# Replacements in a nanobody against tRNA pseudouridine synthase A

Target, tRNA pseudouridine synthase A: MRAFRIAYDGTGFRGFQRQPHGETVENALFEALSSLGVAFEDGRPPGYAAAGRTDAGVSARAQTVAFEAPAWLLPRALNGELPASVRAWAAADVGDAFHATHDATARAYRYFLYAPEPSADTTRARAACARLSGSHDFHNFTPDDRGTERTLSMRLRRQGPFLVVDCRAGGFARQLVRRLVAAVAAVARGERPLSFLGRALDDDPLSGADGIAAAPPEPLLLADVVYPGVEFTVDDRAAESARTVFATRRRQRLADARVAGALSPPE

Starting nanobody, numbered sequentially along the chain: QVQLQESGGGLVQPGGSLRLSCAASGSVSGILVQGWYRQPPGKQREWVATINIEGNIRYADSVKGRFAISRDNAKNTVYLQMNDLKPEDTAVYYCNALVDDERSWGQGTQVTVSS

Predicted structure:
């Protein structure tokens, strides 16, 4: 049994989880494993599990998958068959009872929220994060209708026009992080009072105009998944490939942002 | 650095057979995976068959039962036996080898299945 760290730019994918339409990260992973001659049982590698799903458009730095991998299958060999937007970069040998979903003790997300001052108030955003942190029933922050109790932490810091929001928990209900960020954004921008969060965390369902829609998925990153006692070894060649691919994408998007800014007519 | 040379393509009638060969030269001791891909007219290149360093073999569903990949390690040559050929098998066939994260490709050989 071996676990792999997978990074991906999710903007070109319809989520992580394999689907019949084939446009997901897991589809790309399974196609790569097939073309590498890895054995499949019941349509997957033996013992296969993933740390979690990410929504359409959501990226990851440390998505984790585990399966019974042949000894020659290093992260660099996976990258030889993966599309450029999906990069394996580290691996660990794990016991046969290891489960990538259930053995994770924490998942950490980061959201790059565009929220420039003065239109967005950093002090109000911190207060919102503080109010949402802790143990709550997040039933108003997810389409899930059960298993909505979570203990989580939310923190933020300002980086220029962005509020960088970090959210950590043992696990998350569907869209939970994106809806938490939407609520933080609404409070920061003065669209909702801080007391709204008390109502959102209350037993009563929000309805109509009070409902909380999910923030856009593209600024969201699965930054880490924590496995106590597992030591991931970085594959230097695989990590260099990941660094090169994502540095190139970063430069392209910086140029795209400048072009988009220049398209605005003069004031 | 692995160099690959395909041979054995040609024109064949539906239901016929062809055997493709792929000779590998250069730094062949590092090869982890060898296989065949094909590019049908006006379509993207698609995977056909794989044989890896452990000798494990996989096929695309569209060719399973009709195509057979094999390897002669003494000659550093991989073969693709193509039986019961159909018009939709018409494509340029490429052999491929993986060393670390780098794929080497042959020049391709044309297979045309028509009456």

All structures were modeled, and the effects on binding estimated from them have not been tested experimentally.

## Round 1: R58I

The replacement R58I in the nanobody's CDR2 was predicted to bind worse than the start. R58 had rested against target S34, G37 and F40 and hydrogen-bonded to the backbone of target V38. Isoleucine, whose side chain cannot form hydrogen bonds, kept only the G37 contact, which suggested that this spot needed polarity. The starting nanobody remained the working design.

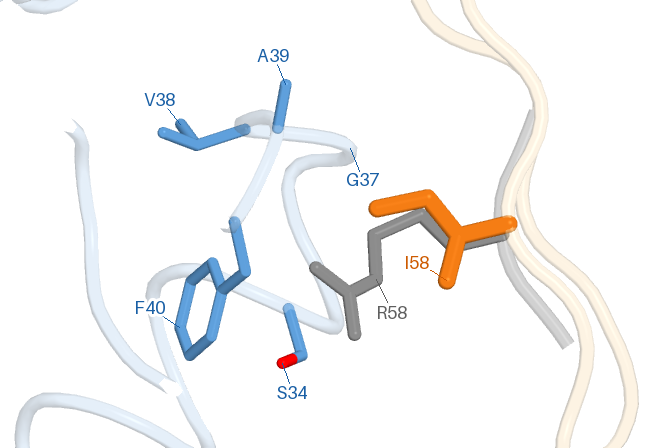
R58I near S34, G37, V38 and F40, with the old side chain in gray, the new one in orange and these target residues in blue. The close-ups each come from a single predicted structure, whose polar contacts are dashed; the description keeps to bonds found in a majority of the models.

## Round 2: V33W

V33W in CDR1 had a strongly negative predicted effect. The small valine had nestled against target L36 and W72, whereas the tryptophan variant could not be placed reliably on the target. Its large ring system probably did not fit the available space, and V33 was kept.

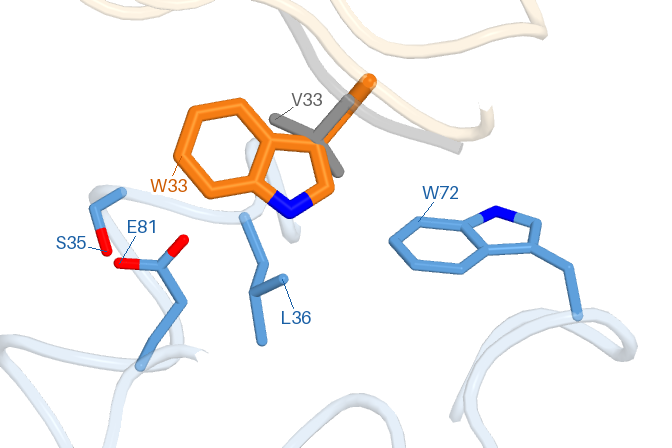
V33W laid onto the earlier design's pose, beside target S35, L36, W72 and E81.

## Round 3: E54D and R58K

With E54D and R58K together in CDR2, predicted binding was improved. E54 had simply leaned on target W72, while the shorter aspartate formed a hydrogen bond to it. K58 gave up target F40 but retained the contacts with S34 and G37 and the bond to the V38 backbone, and it added a hydrogen bond to S34.

Either new bond could have contributed, so neither replacement could be credited alone. Both entered the working design.

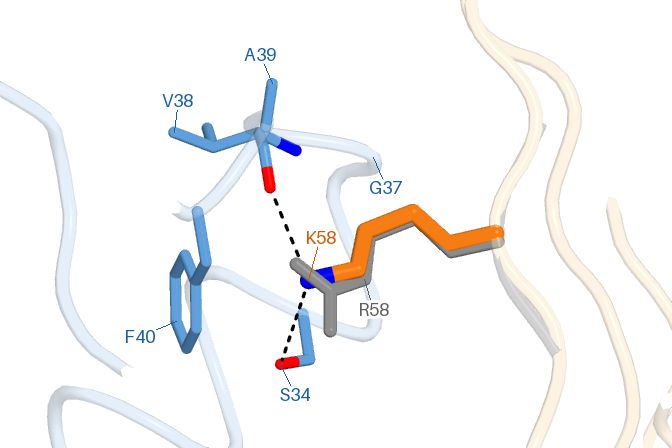
R58K with target S34, G37, V38 and F40.

## Round 4: D100K and D101N

The CDR3 pair D100K and D101N was predicted to be very harmful. Both aspartates had lain against target R76 and R237, with salt bridges from D100 to R76 and from D101 to R237. No dependable model of the new complex emerged. Removing two negative charges and adding a positive one beside these arginines was a likely cause, though the share of each replacement was unknown. Both were dropped.

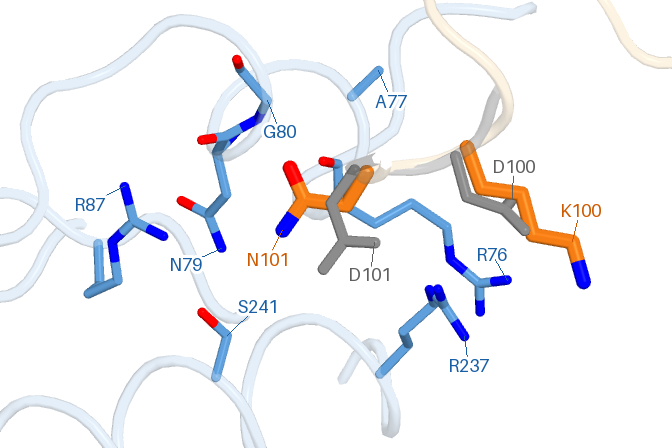
D100K and D101N overlaid on the earlier design's pose, among target residues including R76 and R237.

## Round 5: L98M

Predicted binding was greatly reduced by L98M in CDR3. Leucine had touched target A77 and G80, and methionine kept A77 while trading G80 for L36. Elsewhere, nanobody K58 lost its hydrogen bonds to target S34 and the V38 backbone. The longer, unbranched side chain may have shifted how the nanobody sat, at a cost to CDR2. L98 stayed.

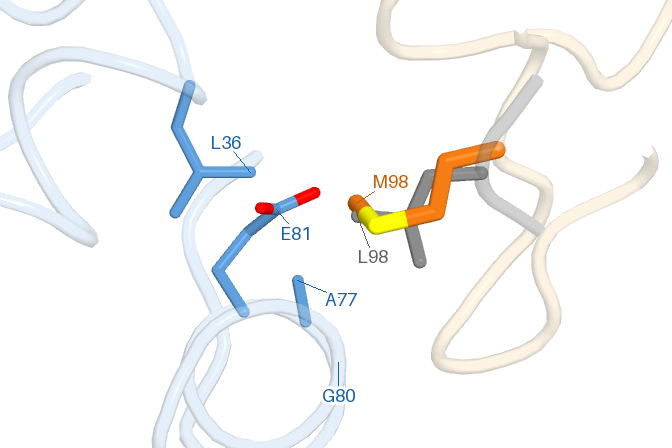
L98M amid target L36, A77, G80 and E81.

## Round 6: K58N

The K58N variant was predicted to bind better than the working design. Like lysine, asparagine touched target S34 and G37 and bonded to the V38 backbone, but its hydrogen bond to S34 now went to the backbone as well. A short amide can both donate and accept hydrogen bonds and has less flexibility to lose, which may have suited this exposed main chain. N58 was carried forward.

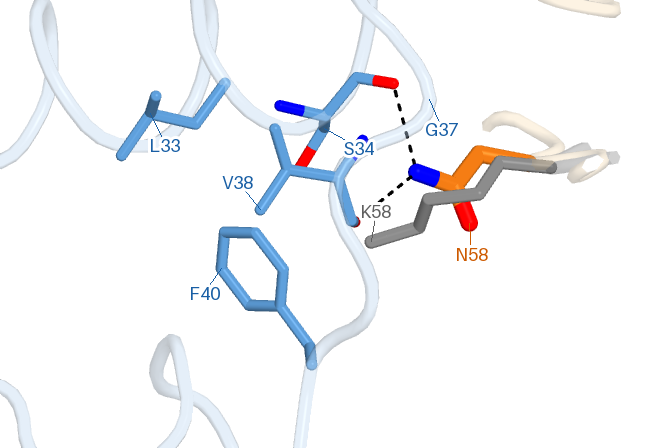
K58N alongside target L33, S34, G37, V38 and F40.

## Round 7: T50K and N58Y

Combining T50K and N58Y in CDR2 gave a design that was far inferior by the score. T50 had sat against target S35 and L36 and bonded to the S35 backbone, while N58 had bonded to the backbone at S34 and V38. The variant's position on the target was too uncertain for new contacts to be read. Either larger side chain might have crowded this close approach, and neither was retained.

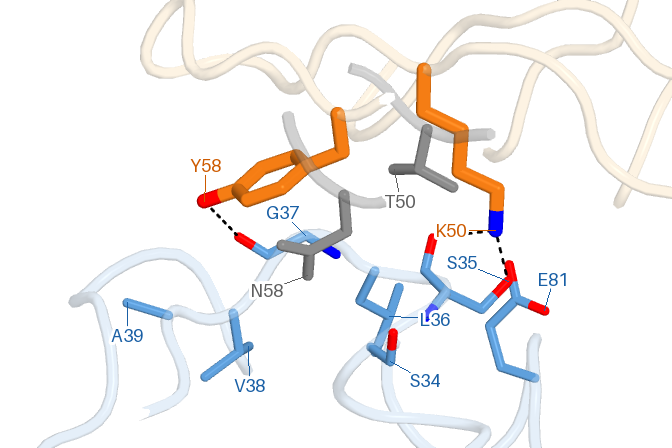
T50K and N58Y by target S34, S35, L36, G37 and V38.

## Round 8: D101R

For D101R in CDR3, the predicted effect was sharply negative. The aspartate's salt bridge to target R237 disappeared, and the arginine lay against target L74 and R76, bringing two positive charges close together.

CDR2 changed too. Nanobody N52 lost its bond to the backbone of target L36, and I53 and D54 let go of target W72, although nanobody N56 gained contacts with target G37 and A39. Charge repulsion plausibly disturbed the wider interface, and the working design kept D101.

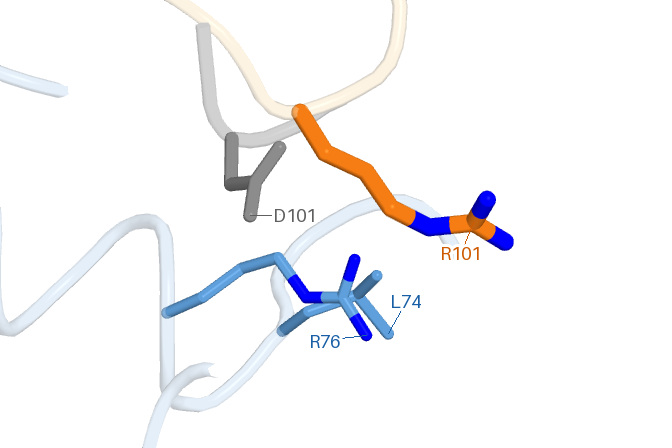
D101R next to target L74 and R76, with the old binder laid onto the new pose.

## Round 9: D101E

D101E reduced predicted binding. Glutamate preserved the salt bridge to target R237 and added one to target R76, but neighboring nanobody D100 lost its own bridge to R76. The longer side chain seemed to compete with its neighbor, so reach apparently mattered here as well as charge. The replacement was set aside.

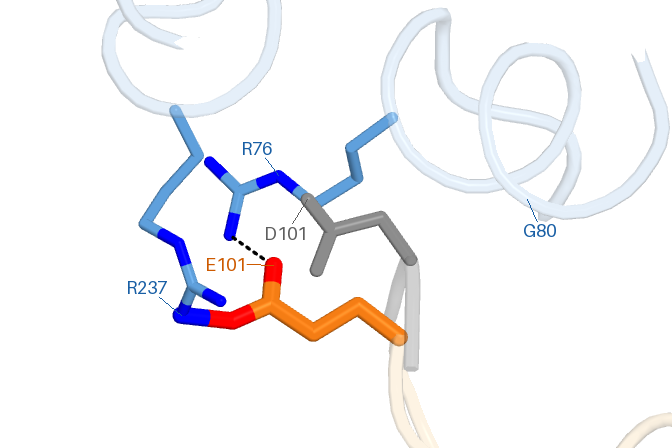
D101E with target R76, G80 and R237.

## Round 10: R103K

R103K in CDR3 was predicted to be helpful. In the working design, arginine had touched target G80 and E81, bonded to the G80 backbone and formed a salt bridge with E81. Lysine kept only the contact and salt bridge with E81, so the contacts did not explain the gain. K103 joined the working design.

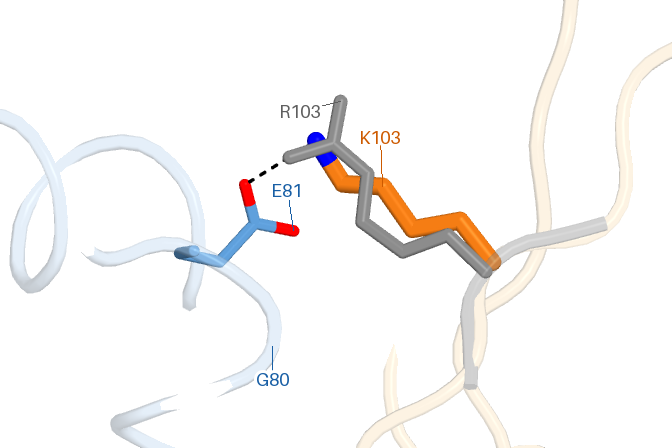
R103K beside target G80 and E81.

## Round 11: E102D

Predicted binding was essentially unchanged by E102D in CDR3. Both acids formed a salt bridge with target R237, suggesting that side-chain length mattered less here than at position 101. The working design continued with E102.

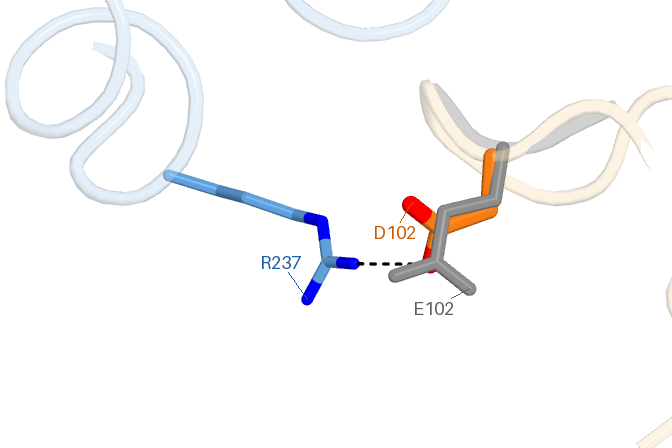
E102D and target R237.

## Round 12: L32V and I53V

A variant carrying L32V in CDR1 and I53V in CDR2 was predicted to bind worse. Both valines still touched target W72, as the larger residues had. Farther away, nanobody K103 gained a bond to the backbone of target G80, and nanobody D101 no longer fitted closely against target R237. Smaller side chains may have covered the tryptophan less fully, but the contacts gave no clear cause. L32 and I53 were kept.

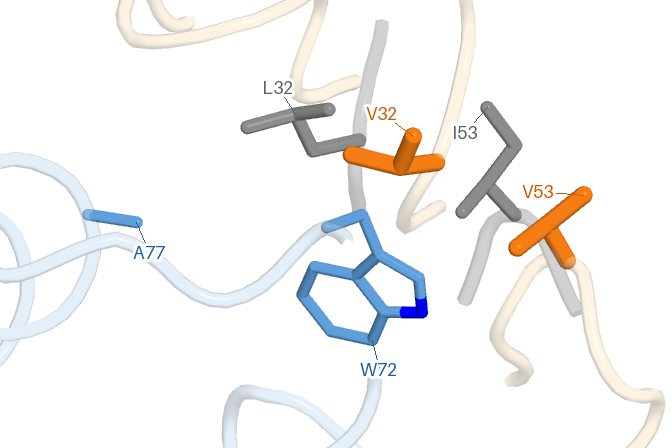
L32V and I53V near target W72 and A77.

## Round 13: K103D

K103D was predicted to be highly harmful. Lysine had paired with target E81, and with aspartate in its place no reliable bound arrangement was found. Since arginine and lysine had both made this salt bridge, the likely problem was an acid facing another acid. K103 remained.

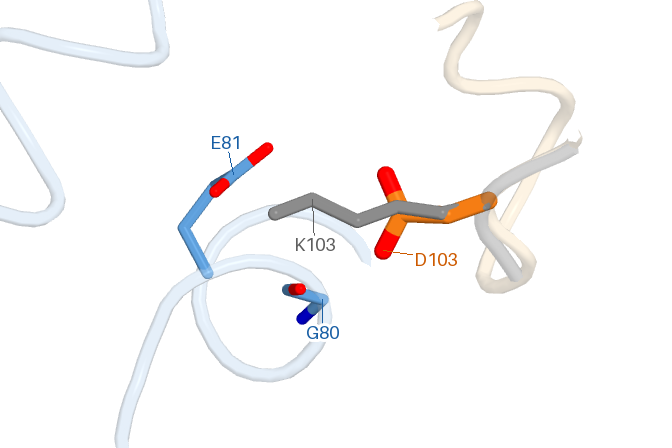
K103D superimposed on the earlier design's pose, with target G80 and E81.

## Round 14: T50I

By the score, T50I in CDR2 was inferior to the working design. Isoleucine still touched target S35 but lost threonine's bond to its backbone and the contact with target L36. Nanobody W47 and K103 also lost close contact with target S35 and E81, respectively, while nanobody L98 met target G80 and D101 met target N79. Threonine's small size and hydroxyl probably suited this spot, and T50 was retained.

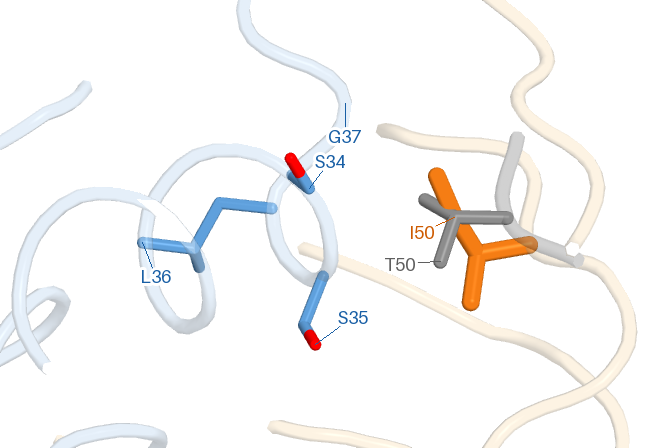
T50I against target S34, S35, L36 and G37.

## The resulting design

The best design overall came from round 10. It differed from the start by E54D, R58N and R103K and was predicted to bind far better, with a confidently modeled interface.

Final nanobody: QVQLQESGGGLVQPGGSLRLSCAASGSVSGILVQGWYRQPPGKQREWVATINIDGNINYADSVKGRFAISRDNAKNTVYLQMNDLKPEDTAVYYCNALVDDEKSWGQGTQVTVSS

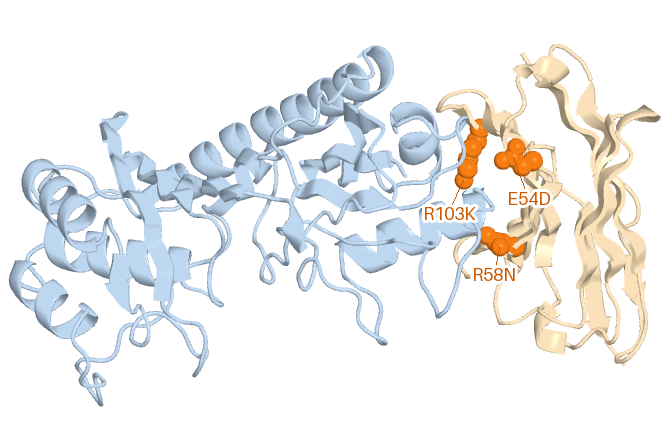
The whole final complex, with the target in pale blue, the nanobody in pale orange and the side chains that differ from the start as orange spheres.

## What the predictions favored

Along target S34 to V38, the predictions favored compact polar side chains that bonded to the backbone, supplied by nanobody T50, N52 and N58, with framework W47 lying against S34 and S35. Around target W72, they favored the aliphatic nanobody residues L32, V33 and I53. D54 added a hydrogen bond there, though its benefit was never isolated.

In CDR3, the preference was for complementary charge. Nanobody D100, D101 and either acid at 102 faced target R76 and R237. Target E81 was best matched by lysine at 103 and also received a hydrogen bond from framework Y37.

Among single replacements, the predictions argued most strongly against charge reversal at 101 or 103, a bulky ring at 33 and methionine at 98, even though L98 made no direct contact in the final model. They also disfavored isoleucine in place of the polar residues at 50 or 58, a longer acid at 101, and shrinking 32 and 53 together.